# Tuning a nanobody against a MOSC domain protein

The target is a MOSC domain-containing protein from an unclassified Pseudoalteromonas.

Target sequence: MAVLCAIGFKHLKGGPIFEADKAKVTKAEGVNLGLPRKPSNRQVTILSLEQWLEACSALNITLPWFTRRANLLVSGIEFNAGHIGKVINIGDLQLLVTGETEPCYKMDWVHPGLSAALNCYFRAGVTCKVINNANIEVGNAMHITEQLSLF

Starting nanobody, numbered sequentially along the chain: QVQLVESGGGLVQAGGSLRLSCAASRRDIRLLSYAWFRQAPGKEREFVAKIRTVFDTTTYGDSVKGRFTISRDNAEYLVYLQMDSLKPEDTAVYYCAARRTASRSNDESKFAYWGQGTQVTVSS

Here is the predicted structure of the unmutated complex.
Amino acid sequence: MAVLCAIGFKHLKGGPIFEADKAKVTKAEGVNLGLPRKPSNRQVTILSLEQWLEACSALNITLPWFTRRANLLVSGIEFNAGHIGKVINIGDLQLLVTGETEPCYKMDWVHPGLSAALNCYFRAGVTCKVINNANIEVGNAMHITEQLSLF
Amino acid sequence: QVQLVESGGGLVQAGGSLRLSCAASRRDIRLLSYAWFRQAPGKEREFVAKIRTVFDTTTYGDSVKGRFTISRDNAEYLVYLQMDSLKPEDTAVYYCAARRTASRSNDESKFAYWGQGTQVTVSS
């Protein structure tokens, strides 16, 4: 079973990451706690705990999840290319998976080799676009569904 | 399914110390928080201490702050509660709990896995 483990946000571009237990997520602004993110393919980013820990293990290090600066941390799922175009459901929130998050070379400033370790298949997470307005809370169940046609 | 087992409880004189241990039945890297709760006879269960395993941050209830220390041993997947300067008011059944989230909440309803509890009795 997949679960929302943590929520991160920032007040300033490039600034420190803050944690919250709850957030409103909207089509207009993404995770509505700090800097708004207008609709785009990278409106909300999601990191898999298992894949983050794989990258850290490859370098024999321990780093907190917010080092990657993603909005959401989840566990119980490993992302892959088959998830692109599907819908991530977190509680009542629906997010369209738009692609793989590419690791920034600035990860190497944190630790040598980190960008390369994250460059292994979806370890840096997925990018999403918000489908509906909803509230989320750490502990919400998460699952992935197909985007169904209307009949 | 993860099972939690507490140990280290017992009878101790006021002013004394005890160290409680919590063992998980299997290693689960997805357990991001461990906490201790306690319940005295006739009272609601109350939060004692919490540790977030990946972040090494700790939180304490006001009544135990400065006297109790929560810690962990990653190699053996053990979580400890060192209880110093014990008072008769600390007498309770102590429960280990865990969850798959890094939530800042100390509410017991946010913890999914629970041990059976271990009795701590502090005499005058």

Every structure and binding effect here is a computed prediction, however plausible, and none is a measurement.

## Across the binding loops

Step 1. What happens if the nanobody changes valine 54 to isoleucine and threonine 101 to lysine?

Result: The calculation strongly disfavors the pair, and the starting design remains the parent, the best design so far. Val54 in CDR2 has no steady contact, while Thr101 in CDR3 rests on the target's Cys5 and Val138. A long, charged lysine may not suit that nonpolar spot, but the variant cannot be placed reliably and neither mutation is tested alone.

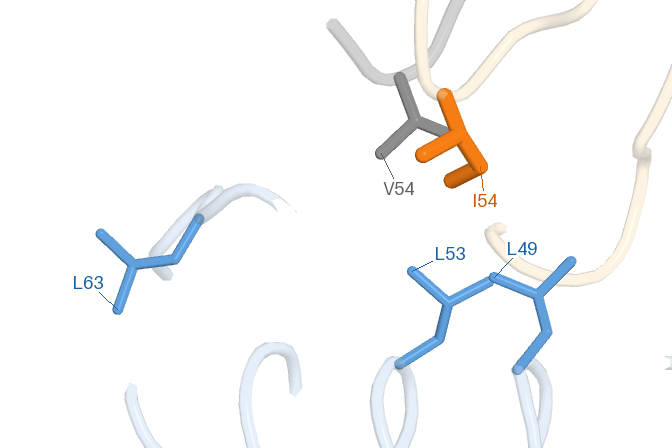
Valine 54 to isoleucine near the target's Leu49, Leu53 and Leu63, with the old side chain gray, the new one orange and target residues blue. The close-ups each come from a single predicted structure, whose polar contacts are dashed; the text goes by what most predictions agree on, which may be fewer bonds.

Step 2. How does arginine 52 to lysine fare in CDR2?

Result: It ranks lower. The parent's Arg52 forms a salt bridge with the target's Glu19, and the variant's placement is uncertain. Lysine keeps the charge, so arginine's longer reach or forked hydrogen-bonding tip probably matters too.

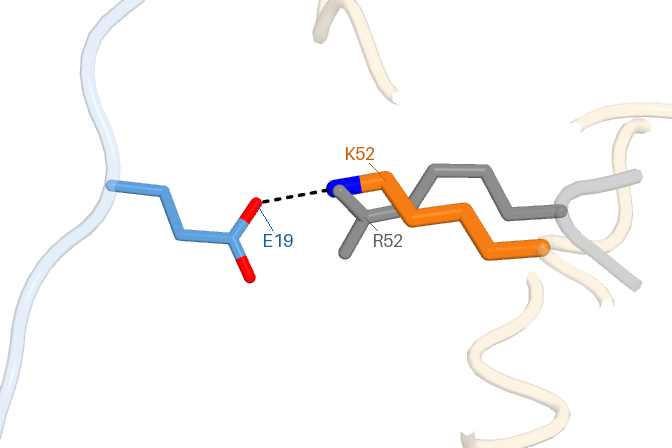
Arginine 52 to lysine beside the target's Glu19.

Step 3. What about isoleucine 29 to asparagine with arginine 30 to tyrosine, both in CDR1?

Result: Together they are predicted to diminish binding greatly. In the parent, Ile29 lies against the target's Leu53, and Arg30 against its Glu50 and Ser75. The pair gives up both a hydrophobic side chain and a positive charge, and either loss could explain why no reliable binding mode emerges.

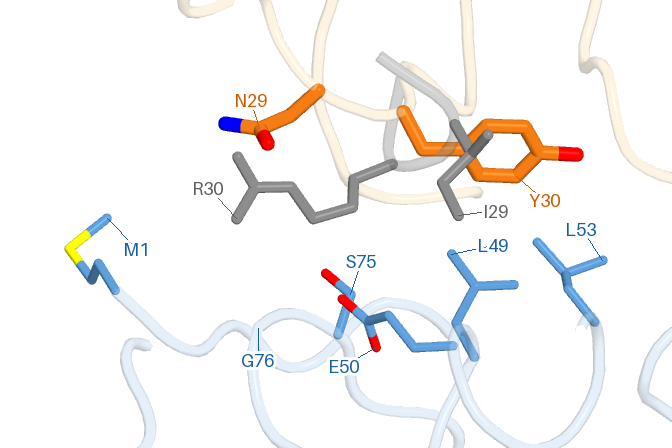
Isoleucine 29 to asparagine and arginine 30 to tyrosine, overlaid on the parent's pose near the target's Leu49, Glu50, Leu53 and Ser75.

Step 4. And if arginine 30 to tyrosine accompanies serine 103 to arginine?

Result: This variant ranks far lower, with no dependable pose. Ser103 in CDR3 hydrogen-bonds to the target's Asp21. Arginine could in principle pair with that acid, but may be too long for a site that serine already reaches. The change at 30 prevents a separate verdict.

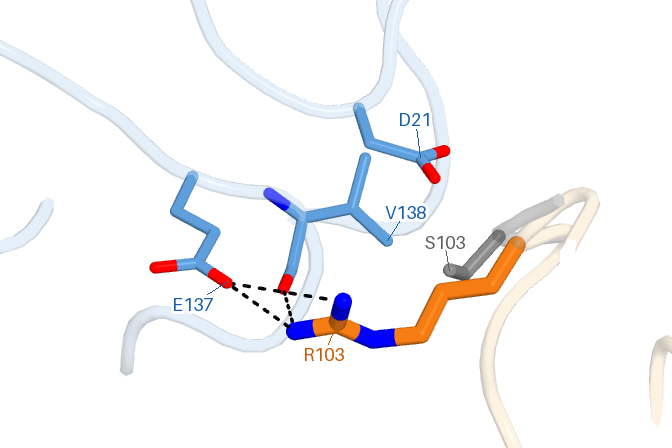
Serine 103 to arginine near the target's Asp21, Glu137 and Val138.

## CDR2 and neighboring CDR1

Step 5. What does arginine 52 to glycine do?

Result: It is computed to be highly unfavorable, and the model cannot settle on a complex. Glycine has no side chain to bridge to the target's Glu19. That it fares worse than lysine suggests the charge is worth something even without arginine's shape.

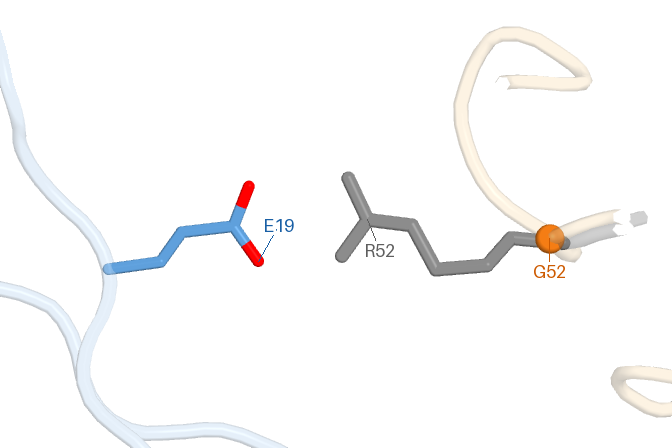
Arginine 52 to glycine, overlaid on the parent's pose beside the target's Glu19.

Step 6. How does phenylalanine 55 to methionine compare?

Result: The calculation favors it, and it becomes the parent. Phe55 touches only the target's Trp65, whereas Met55 also reaches Glu19 and Phe66. A flexible hydrophobic chain may follow this aromatic surface better than a rigid ring.

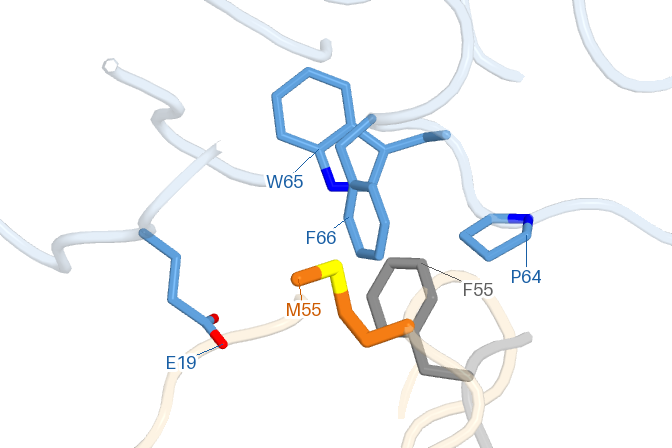
Phenylalanine 55 to methionine among the target's Glu19, Pro64, Trp65 and Phe66.

Step 7. What follows from tyrosine 34 to methionine in CDR1?

Result: The variant ranks lower. Neither side chain steadily touches the target, yet the binder's Ile29 loses the target's Leu53, and Arg30 moves onto Leu53 from Glu50 and Ser75. Tyr34 may support the loop from behind.

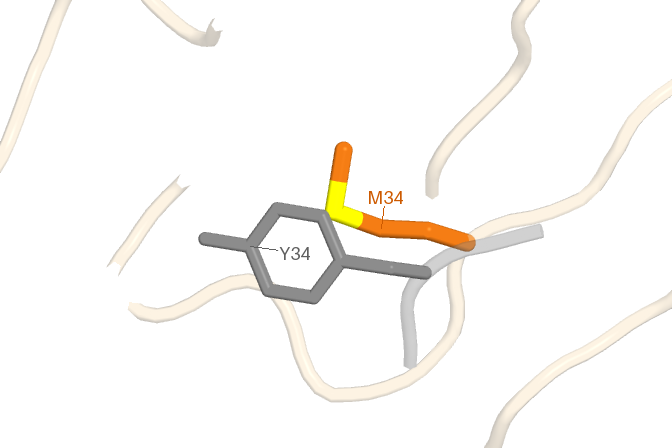
Tyrosine 34 to methionine, with no target residue close enough to draw.

## Facing the target's helices and strands

Step 8. What is the effect of arginine 30 to serine?

Result: It is predicted to diminish binding sharply. The parent's Arg30 stretches across the target's Leu49, Glu50 and Ser75, while the variant has no trustworthy pose. This single mutation shows that the position matters, probably because a long, positive side chain can both cover the leucine and approach the glutamate.

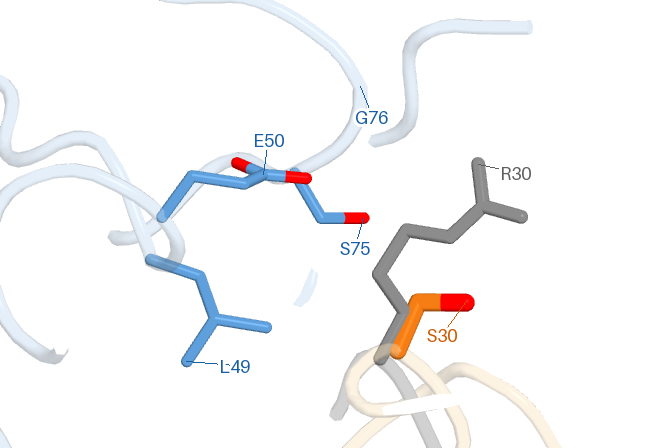
Arginine 30 to serine near the target's Leu49, Glu50, Ser75 and Gly76.

Step 9. Where does arginine 30 to tyrosine land when paired with methionine 55 to lysine?

Result: It ranks far below the parent and cannot be positioned reliably. Arg30's charge is removed, and a new charge appears where Met55 meets the target's Glu19, Trp65 and Phe66. All three variants with Tyr30 fare badly, though each carries a second mutation.

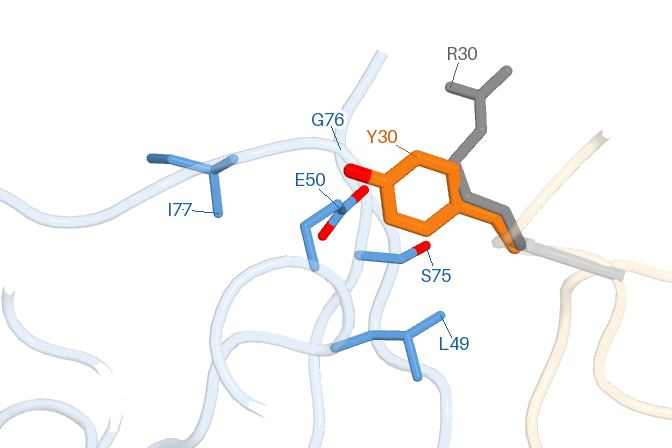
Arginine 30 to tyrosine, overlaid on the parent's pose near the target's Leu49, Glu50 and Ser75.

Step 10. How is threonine 101 to methionine judged?

Result: The calculation heavily disfavors it and finds no convincing complex. Thr101 sits against the target's Val138. Since uncharged methionine fares as badly as the Lys101 pair in step 1, the site probably needs a short, branched side chain.

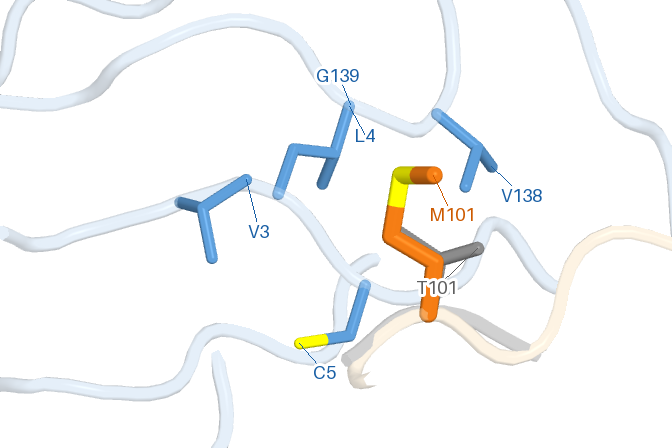
Threonine 101 to methionine near the target's Val3, Cys5 and Val138.

## CDR2 and CDR3

Step 11. What comes of valine 54 to isoleucine with arginine 104 to leucine?

Result: The pair is predicted to boost binding, and both mutations are carried forward. Val54, which in this parent leans on the target's Trp65, gives way to an isoleucine that only grazes it and several neighbors. Like Arg104, Leu104 contacts the target's Glu19 and hydrogen-bonds to Asp21 through its backbone, but it adds packing on Ala20 and Asp21.

Elsewhere, the binder's Arg30 trades its contact with the target's Glu50 for hydrogen bonds to Ser75 and the Met1 backbone, while Arg100 loses Met1 and Val3. Leucine's broader packing may help, but neither mutation can take sole credit. Ile54 is evidently tolerated, which casts suspicion on Lys101 in step 1.

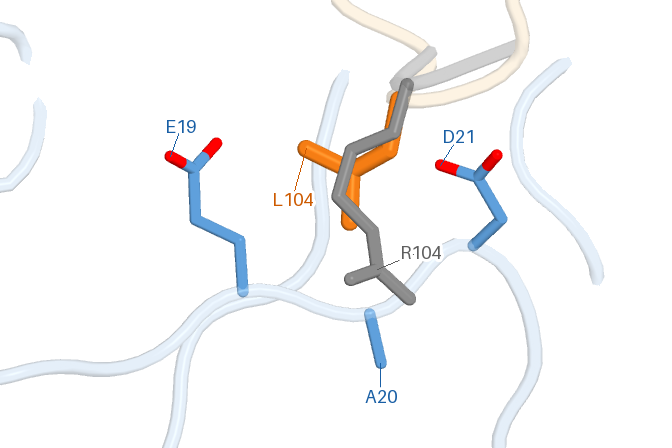
Arginine 104 to leucine beside the target's Glu19, Ala20 and Asp21.

Step 12. What happens with aspartate 56 to glycine?

Result: It ranks higher and becomes the parent. Neither residue makes a steady target contact, and the binder's Met55 loosens from the target's Trp65, so the contacts do not explain the gain. Glycine might ease the turn in CDR2.

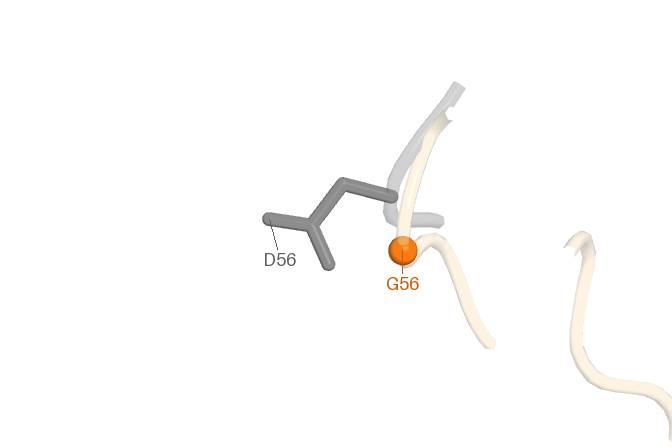
Aspartate 56 to glycine, with no target residue close enough to draw.

Step 13. How do methionine 55 to leucine and serine 103 to asparagine fare together?

Result: They are computed to be very unfavorable, leaving the pose unresolved. Met55 now only brushes the target's Pro64, Trp65 and Phe66, while Ser103 still hydrogen-bonds to Asp21. Disturbing that bond is the likelier cause, though leucine's branching could contribute.

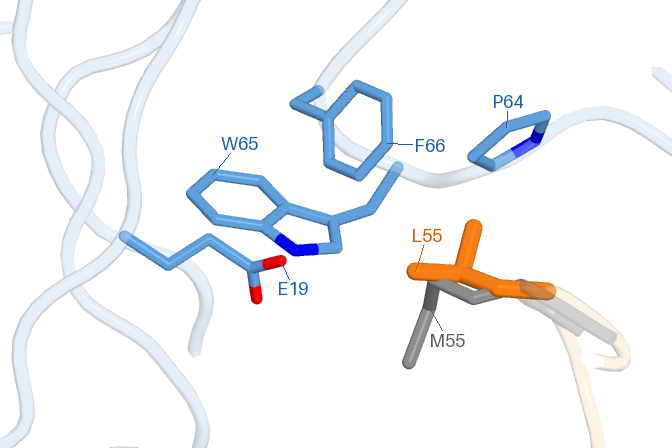
Methionine 55 to leucine, overlaid on the parent's pose near the target's Glu19, Pro64, Trp65 and Phe66.

## Opposite the target's Glu19 and Asp21

Step 14. What about isoleucine 29 to leucine with arginine 52 to tyrosine?

Result: The combination ranks much lower and yields no reliable placement. Leucine preserves the hydrophobic character facing the target's Leu53, but tyrosine cannot form a salt bridge with Glu19. Steps 2 and 5 make position 52 the main suspect.

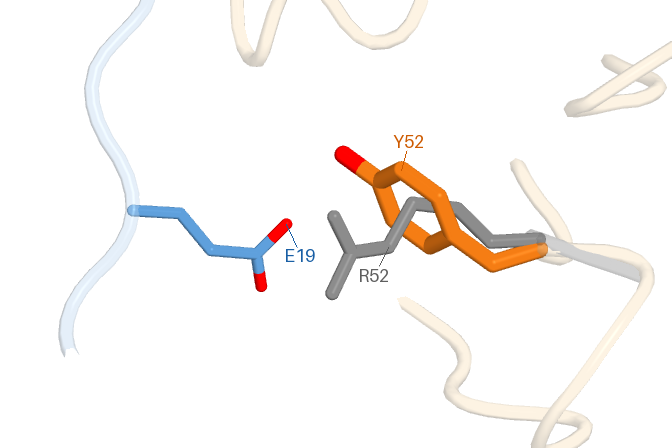
Arginine 52 to tyrosine, overlaid on the parent's pose beside the target's Glu19.

Step 15. What does serine 103 to lysine do alone?

Result: It is strongly disfavored by the calculation. The hydroxyl that bonds to the target's Asp21 is gone, and the pose becomes uncertain. Every variant with a larger residue here fares badly, suggesting that close fit matters more than an opposite charge.

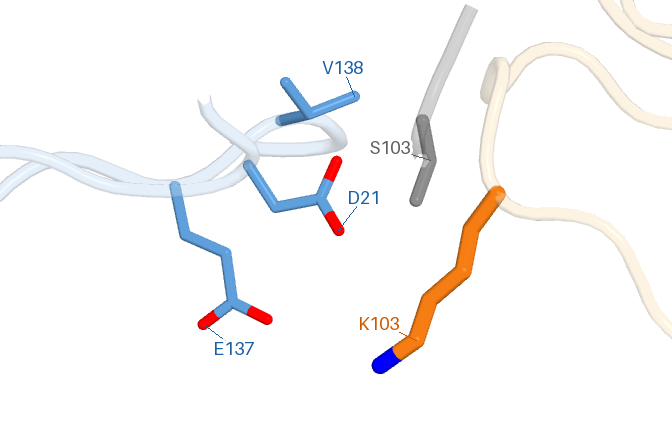
Serine 103 to lysine near the target's Asp21, Glu137 and Val138.

## Along CDR1

Step 16. Where does leucine 31 to isoleucine rank?

Result: It ranks about level with the parent and is not kept. Neither isomer steadily touches the target, which may explain the indifference, although the binder's Ile54 slips off the target's Trp65.

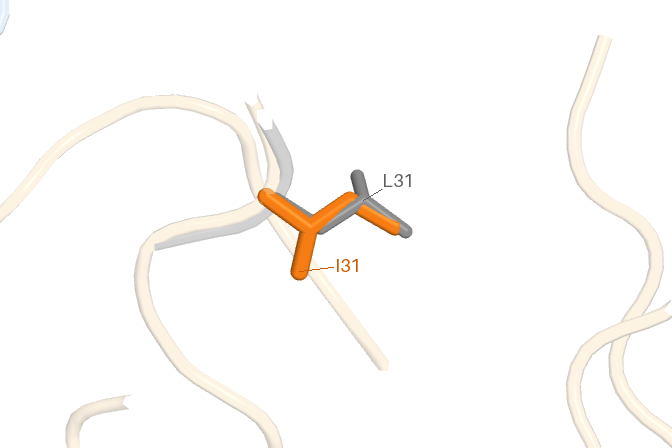
Leucine 31 to isoleucine, with no target residue close enough to draw.

Step 17. And isoleucine 29 to proline?

Result: The mutation is computed to be roughly neutral, so the parent stays. Proline rests on the target's Leu53 just as isoleucine does, suggesting that a compact nonpolar surface is enough.

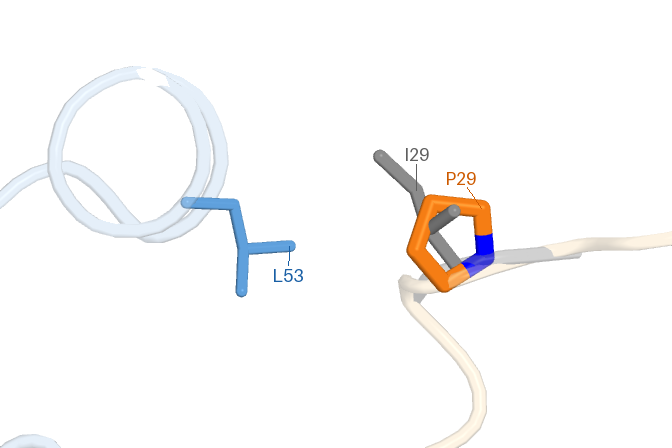
Isoleucine 29 to proline beside the target's Leu53.

Step 18. How does leucine 32 to glutamine compare?

Result: It is predicted to diminish binding. Leu32 nestles against the target's Cys5 and Leu49, whereas glutamine only skims these and Leu73, and the binder's Ile54 loses Trp65. A polar amide probably suits this greasy patch poorly.

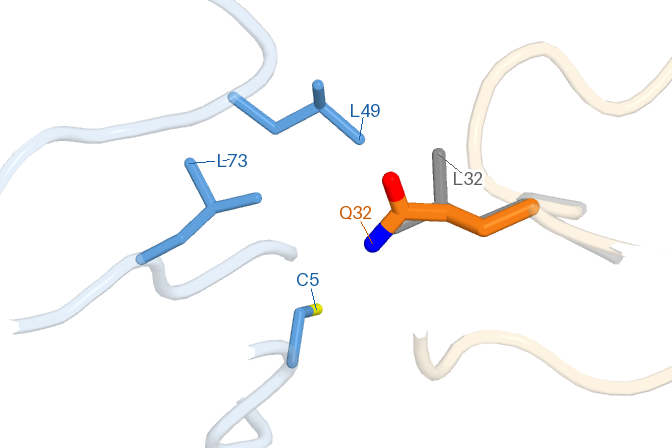
Leucine 32 to glutamine near the target's Cys5, Leu49 and Leu73.

## What this target wants from a binder

The best design comes from step 12 and carries Ile54, Met55, Gly56 and Leu104. It ranks far above the start, with a confidently predicted interface.

Final sequence: QVQLVESGGGLVQAGGSLRLSCAASRRDIRLLSYAWFRQAPGKEREFVAKIRTIMGTTTYGDSVKGRFTISRDNAEYLVYLQMDSLKPEDTAVYYCAARRTASLSNDESKFAYWGQGTQVTVSS

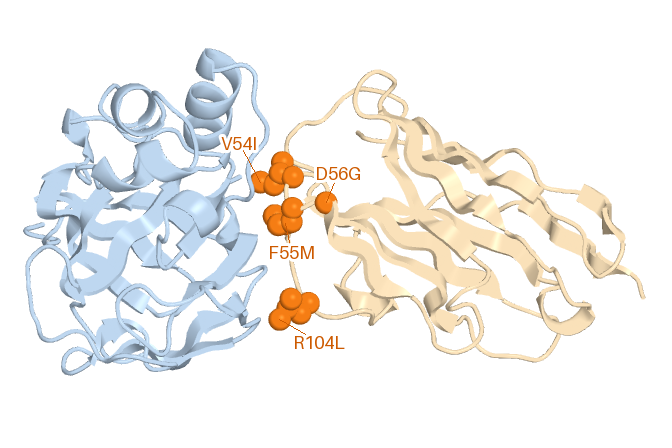
The final complex, with the target pale blue, the binder pale orange and side chains that differ from the start shown as orange spheres.

The predictions favor arginines at binder positions 30 and 52, which in the final model form salt bridges with the target's Glu50 and Glu19. In CDR3 they favor small side chains: Thr101 against the target's Cys5 and Val138, and Ser103 bonded to Asp21, which also engages the backbones of binder residues 104 and 105.

Other anchors go untested. The binder's Arg100 hydrogen-bonds to the target's Met1 backbone and Ser75, Ala102 pairs backbone to backbone with Cys5, and Lys110 bridges to Glu137.

Nonpolar side chains surround these anchors: Leu32 on the target's Cys5 and Leu49, isoleucine or proline at 29 on Leu53, and, favored as a pair, Ile54 on Trp65 and Leu104 on Glu19 and Asp21. Met55 and Gly56 are favored despite lacking steady contacts in the final model.

The calculations argue against replacing Arg30 or Arg52, enlarging 101 or 103, putting a polar side chain at 32, or assuming that Tyr34 is free to change because it does not touch the target.